The target was a TetR family transcriptional regulator C-terminal domain-containing protein from Pseudomonadota.

Target sequence: MTPAQAKATTQRPRAKPSRTPVPDEDPIKGQIRKSNENRILGAAEKVFARAGFGGATMAAIATASGLPKANLHYYFGSKEVLYRAVLARTLGDWLAPAQGIHADADPRTALEQYIRVKMALSAQRPDGSKVFANEMLHGAPVVKTILKTELRPLIVEKSAVIQGWIDAGRMAPVDATHLFFTIWAATQTYADFDVQVCAVLGRKALTAKDHARATEHVVSLLMRGCGL

Starting nanobody, numbered sequentially along the chain: QVQLQESGGGLVQAGGSLRLSCAASGTSISFYDMGWYRQAPGKERELVAGISTAGSTDYADSVKSRFTISRDNAKNTVYLQMNSLKPEDTAVYYCAAQSIIRLSKIYWGQGTQVTVSS

Predicted starting complex, target first:
Amino acid sequence: MTPAQAKATTQRPRAKPSRTPVPDEDPIKGQIRKSNENRILGAAEKVFARAGFGGATMAAIATASGLPKANLHYYFGSKEVLYRAVLARTLGDWLAPAQGIHADADPRTALEQYIRVKMALSAQRPDGSKVFANEMLHGAPVVKTILKTELRPLIVEKSAVIQGWIDAGRMAPVDATHLFFTIWAATQTYADFDVQVCAVLGRKALTAKDHARATEHVVSLLMRGCGL
Amino acid sequence: QVQLQESGGGLVQAGGSLRLSCAASGTSISFYDMGWYRQAPGKERELVAGISTAGSTDYADSVKSRFTISRDNAKNTVYLQMNSLKPEDTAVYYCAAQSIIRLSKIYWGQGTQVTVSS
Repeated sequence: MTPAQAKATTQRPRAKPSRTPVPDEDPIKGQIRKSNENRILGAAEKVFARAGFGGATMAAIATASGLPKANLHYYFGSKEVLYRAVLARTLGDWLAPAQGIHADADPRTALEQYIRVKMALSAQRPDGSKVFANEMLHGAPVVKTILKTELRPLIVEKSAVIQGWIDAGRMAPVDATHLFFTIWAATQTYADFDVQVCAVLGRKALTAKDHARATEHVVSLLMRGCGL
Repeated sequence: QVQLQESGGGLVQAGGSLRLSCAASGTSISFYDMGWYRQAPGKERELVAGISTAGSTDYADSVKSRFTISRDNAKNTVYLQMNSLKPEDTAVYYCAAQSIIRLSKIYWGQGTQVTVSS
């Protein structure tokens, strides 16, 4: 007897939680202390985005976090562990909004909300996106396996949901998998390539008004492309 | 596909020690929060110990100071060192991995029996 198999019934010695998933719940992580970890990860994200992996130091991250360097070593041990943790958090934050794409959802509402959350993440958390983009540009040496084991199955599942909407006539035909690539490219450019965006717009940094205008543009264009 | 295989269970006298291992395949555990759960007959499965992707640990009160969770990402393995075992520690112990990408997704091992005799 091999696979884990929780069902919605009691009396199974191998528990698989069978209740409706709670999107933000992590029962393992919910028992792990997080307050200082989140401060350290936020600071590490900023330092890695600015200096790259090679240029980042635990001392610089400690300064950015407002915590002693000894605390960083206690929670994470090394720069390498911190870097993996930043990538992991970015991947989690990046893909969690896709949970709203499910068969029972309205296509307009689900896709619009997904795009809006992606735009908000680009505005609020640009450094995590930059760290991830740089990892991708170098061939994803740290995250390549997780792209295959976690990203691909998620996108296959969500593309099948979108294809079901297309087949039912609820949105225009599009390549569902390539729609995700288009959404990511259109939303993440405002984080990954903010220097270019600012140069074209004549800005030193993107303002809240700039982000709001960009958001309405991206939503409008992509939704029209989906016939929604 | 992520697979988890526990080993190291068995029969031990009260006060003794065991070390459980959980070997993962099909992914790198460095991107998973890892945990050990246990389920005694007639009881609900309970979290015994957890270790985050960042290495932070947490323990159920009933096992604090006696059990130690650790991870070796290079070997793709998680451990539970169980010391000062008591008869109430008797249970099937399960390794679990929480996906950071699909937050509702938990991967489970098959479990390994731990029996503590008095």

All structures and binding outcomes here were computed, and none was measured.

## Mutant 1: Y32W/A96Y

Binder Y32, in CDR1, lay against target I146 and hydrogen-bonded to E150, while binder A96, in CDR3, grazed target I28. The Y32W/A96Y variant was predicted to bind less strongly than the starting design. It could not be placed reliably on the target. Loss of the tyrosine hydroxyl or added bulk at either position may have been responsible.

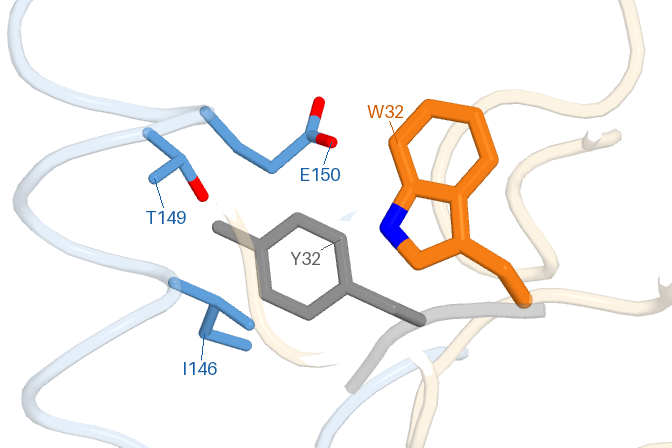
Y32W beside target I146, T149 and E150, with the old side chain gray, the new one orange and target residues blue. In every panel, a dashed line is a polar contact in that particular model; some don't hold up in repeat predictions, and the text doesn't count them.

## Mutant 2: A54L/Q98R

Binder A54, in CDR2, touched target F76, and binder Q98, in CDR3, rested on target D26 and I28. A54L/Q98R pushed predicted binding upward and became the running best. In a shifted pose, L54 met target L41, while R98 found no stable partner. Binder Y107 gained packing against target E150, but hydrogen bonds from binder T27 to target T149 and binder S56 to target E37 disappeared. The leucine pairing may have helped, although neither mutation was tested alone.

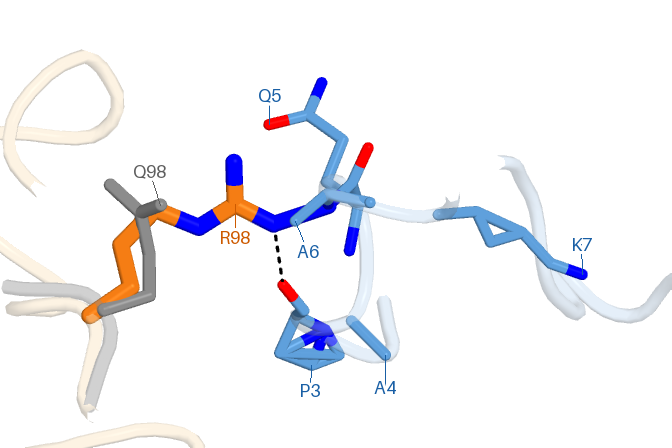
Q98R near target P3 to K7, with the old binder laid onto the new pose.

## Mutant 3: Y32E/S99P

Binder Y32 and S99 (CDR3) both hydrogen-bonded to target E150, and Y32 also touched target I146. The Y32E/S99P variant showed greatly reduced predicted binding. No dependable pose emerged. Both hydroxyl donors were gone, glutamate probably repelled E150, and proline may have distorted the loop.

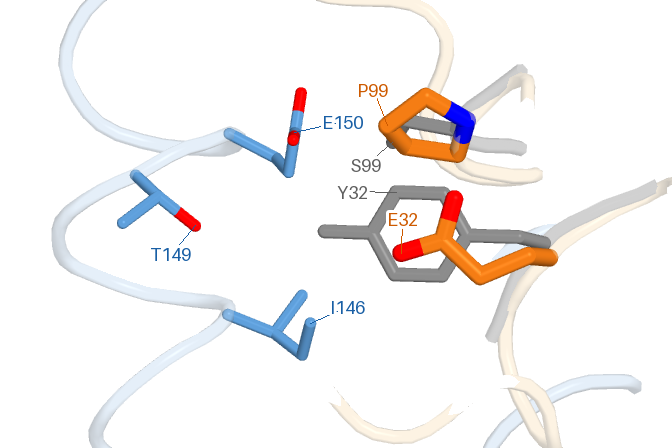
Y32E/S99P laid onto the earlier pose, beside target I146, T149 and E150.

## Mutant 4: I101Y/R102H

In CDR3, binder I101 nestled against target L95, I146, E150 and L154. Binder R102 formed a salt bridge with target E150 and lay along P153 and L154. The I101Y/R102H variant was expected to bind less strongly than the running best. Its placement was uncertain. Tyrosine may have crowded the largely nonpolar site, and histidine, shorter and mostly neutral, was unlikely to preserve the salt bridge.

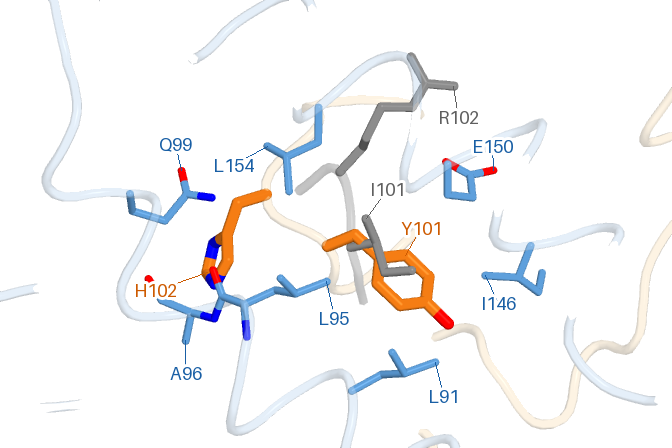
I101Y/R102H laid onto the earlier pose, near target L91, L95, I146, E150 and L154.

## Mutant 5: I106L

Binder I106, in CDR3, had no lasting contact with the target. I106L left predicted binding about level and was not kept. The pose shifted and leucine only brushed target R12, consistent with a conservative exchange at the edge of the interface.

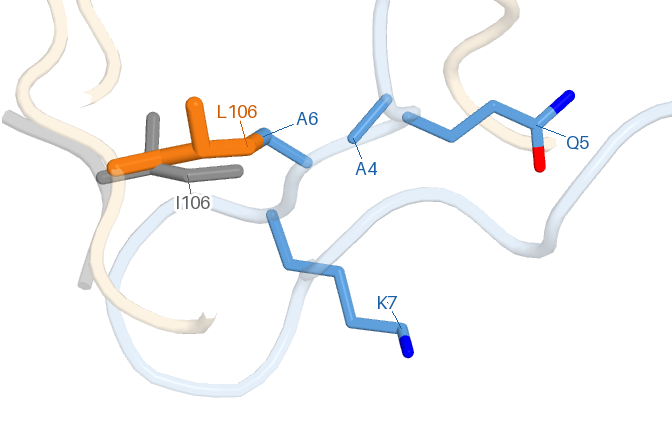
I106L near target A4 to K7.

## Mutant 6: D33N/Y107D

Binder D33, in CDR1, had no steady partner, whereas binder Y107, in CDR3, hydrogen-bonded to and lay against target E150. The D33N/Y107D variant showed reduced binding in the prediction. As the pose moved, N33 hydrogen-bonded to target D26 and touched target I28, but D107 was disengaged and binder Y32 lost its packing on target I146 and E150. Weaker engagement of E150 plausibly outweighed the new contacts.

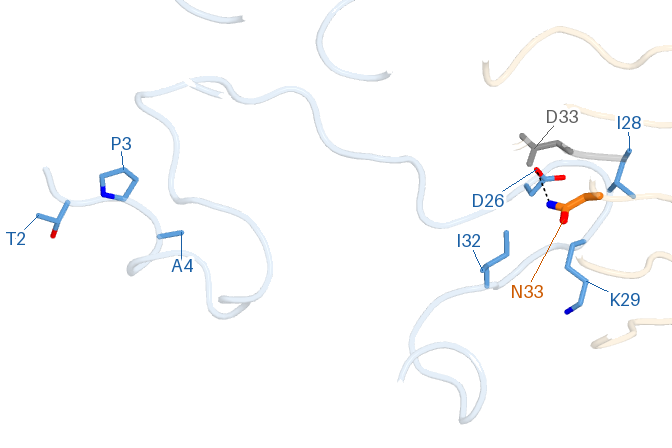
D33N near target D26, I28 and K29.

## Mutant 7: F31H/R98V

Binder F31, in CDR1, occupied a hydrophobic patch formed by target L87, A88, L91, V142, V143 and I146, while binder R98 lacked a regular partner. Modelled binding was weaker for F31H/R98V than for the running best. In an altered pose, H31 retained only I146 from that patch and hydrogen-bonded to target E150, and V98 touched target D26, P27 and I28. Lost nonpolar burial was a likely cost, though the mutations' effects could not be separated.

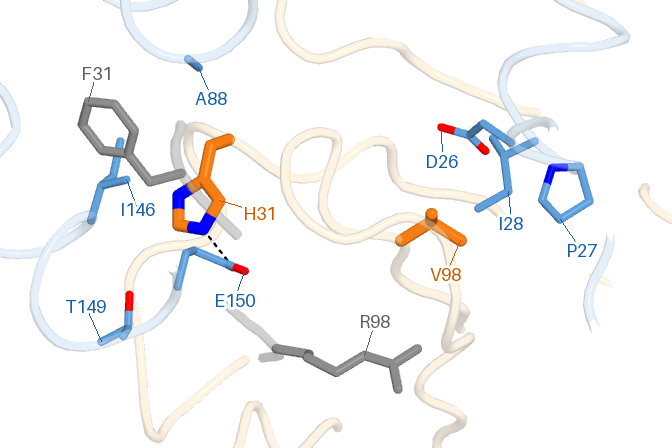
F31H/R98V near target D26, P27, I28, I146 and E150.

## Mutant 8: F31M

Binder F31, seated in that same patch, was changed alone to methionine. F31M pushed computed binding downward. No trustworthy pose was obtained. Because methionine is also nonpolar, the result suggested that the patch favored the broad, rigid phenyl ring over a flexible chain.

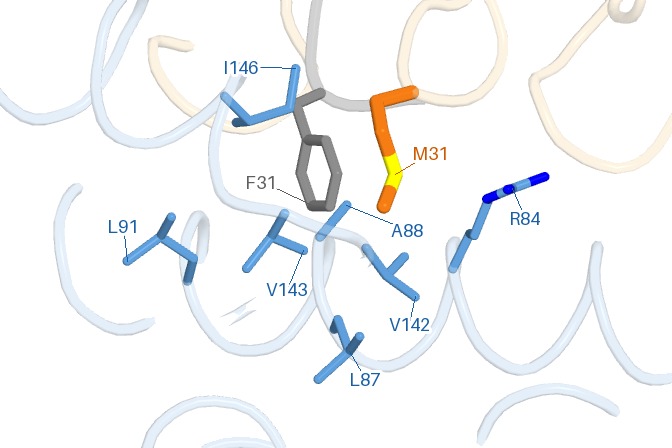
F31M among target R84, L87, A88, L91, V142, V143 and I146.

## Mutant 9: S99E

Binder S99 sat against target E150 and hydrogen-bonded to it. The S99E variant showed sharply reduced predicted binding. Its position on the target was unresolved. A larger, negative side chain probably repelled E150 and, like the earlier proline, could not replace the serine's hydrogen bond.

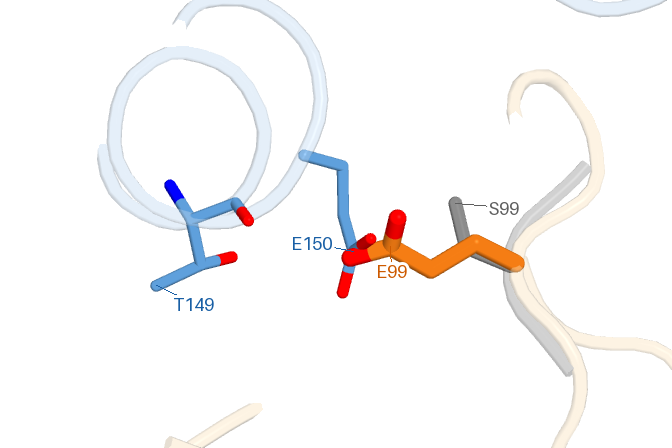
S99E laid onto the earlier pose, beside target T149 and E150.

## Mutant 10: R102Y

Binder R102 paired its charge with target E150 and touched P153 and L154. The R102Y variant was predicted to bind less strongly than the running best. With the pose displaced, tyrosine contacted target Q99 and L154, and binder S56 regained its hydrogen bond to target E37. These contacts apparently did not compensate for the lost salt bridge, in keeping with the histidine-containing mutant.

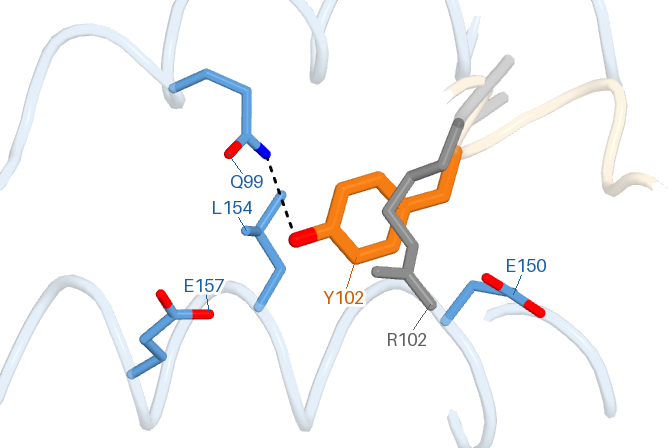
R102Y near target Q99, E150, L154 and E157, with the old binder laid onto the new pose.

## Mutant 11: R98N

Binder R98 made no persistent contact with the target. R98N drove predicted binding down. The nanobody adopted a different pose, in which asparagine also lacked a partner. Arginine was thus preferred to asparagine, but direct contacts did not explain why.

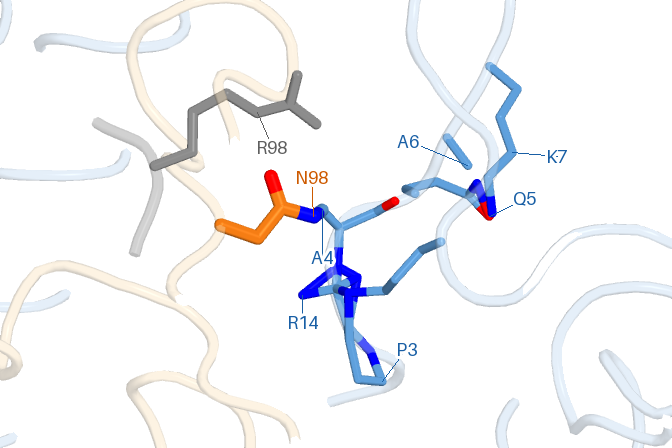
R98N near target P3 to K7 and R14.

## Mutant 12: S28I

Binder S28, in CDR1, only skimmed target R84. The S28I variant showed greatly improved predicted binding and became the running best. Isoleucine packed against target R84 and V142, probably extending the nonpolar surface buried beside binder F31. The pose shifted, bringing the binder's framework into play: V2 touched target T149, and N73 made a backbone hydrogen bond with target R84. Some packing was lost, including that of binder F31 on target V142 and binder I101 on target I146.

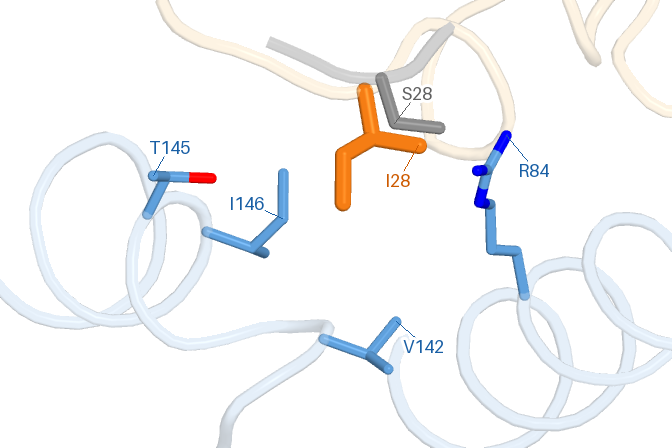
S28I beside target R84, V142, T145 and I146.

## Mutant 13: L54F/R98T

In the new running best, binder L54 lightly touched target E37, N38 and L41, and binder R98 rested on target M1. The L54F/R98T variant was expected to bind far less strongly. In a shifted pose, F54 reached target L41, A85 and R89, T98 had no stable contact, and binder V2 left target T149. The ring may have displaced the nanobody, or losing arginine may have been costly, as it was with R98N.

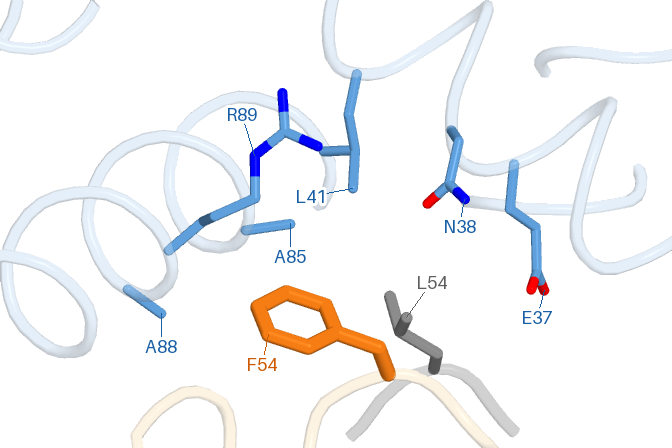
L54F near target E37, N38, L41, A85, A88 and R89.

## Mutant 14: S56G/L103I

Binder S56, in CDR2, had no consistent partner, and binder L103, in CDR3, touched target Q99. S56G/L103I moved predicted binding little and was not carried forward. In a different pose, G56 formed a backbone-to-backbone hydrogen bond with target Q31, and I103 still touched target Q99. Neither original side chain appeared essential, although offsetting effects remained possible.

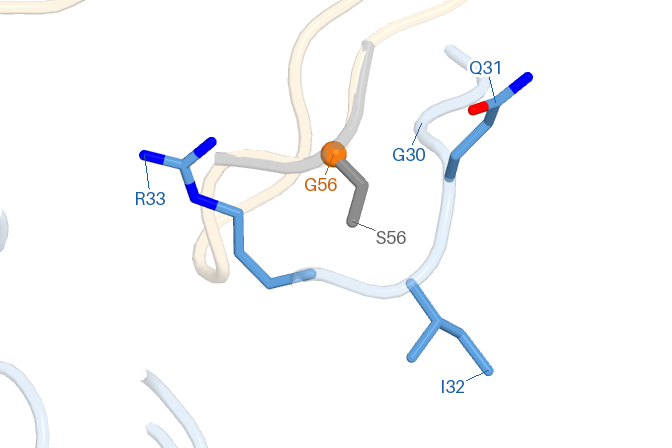
S56G near target G30 to R33, with the old binder laid onto the new pose.

## Overall best design

The best design was S28I/A54L/Q98R. It had a confidently modelled interface and was predicted to bind far more strongly than the starting nanobody.

Final sequence: QVQLQESGGGLVQAGGSLRLSCAASGTIISFYDMGWYRQAPGKERELVAGISTLGSTDYADSVKSRFTISRDNAKNTVYLQMNSLKPEDTAVYYCAARSIIRLSKIYWGQGTQVTVSS

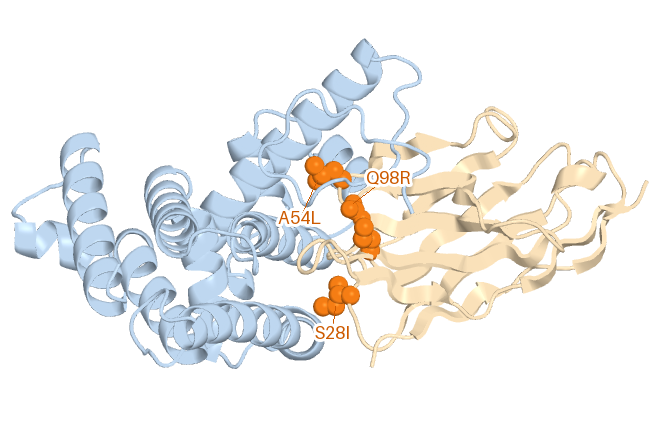
The final complex, with the target pale blue, the binder pale orange and side chains that differ from the start as orange spheres.

## What the predictions favored

The predictions favored hydrophobic packing on the target's helices, next to a polar network centered on target E150. For the packing, they preferred isoleucine at binder position 28, against target R84 and V142, and phenylalanine at 31, against target L87, A88, L91, V143 and I146. Binder I100 and I101 continued this surface across target A88, L91 and L95.

Around target E150, they favored hydroxyl donors at binder Y32, S99 and Y107 and a salt bridge from binder R102. Positions 99 and 102 were tested singly, whereas the evidence for 32, 101 and 107 came from paired mutations. Binder L54 and R98 were also worth keeping, though their roles were unclear, and positions 56, 103 and 106 appeared to tolerate modest changes.

The changes to avoid were acidic residues facing target E150, removal of its hydrogen-bond or charge partners, and methionine or probably histidine in place of binder F31. New contacts elsewhere did not restore predicted binding when these central interactions were weakened.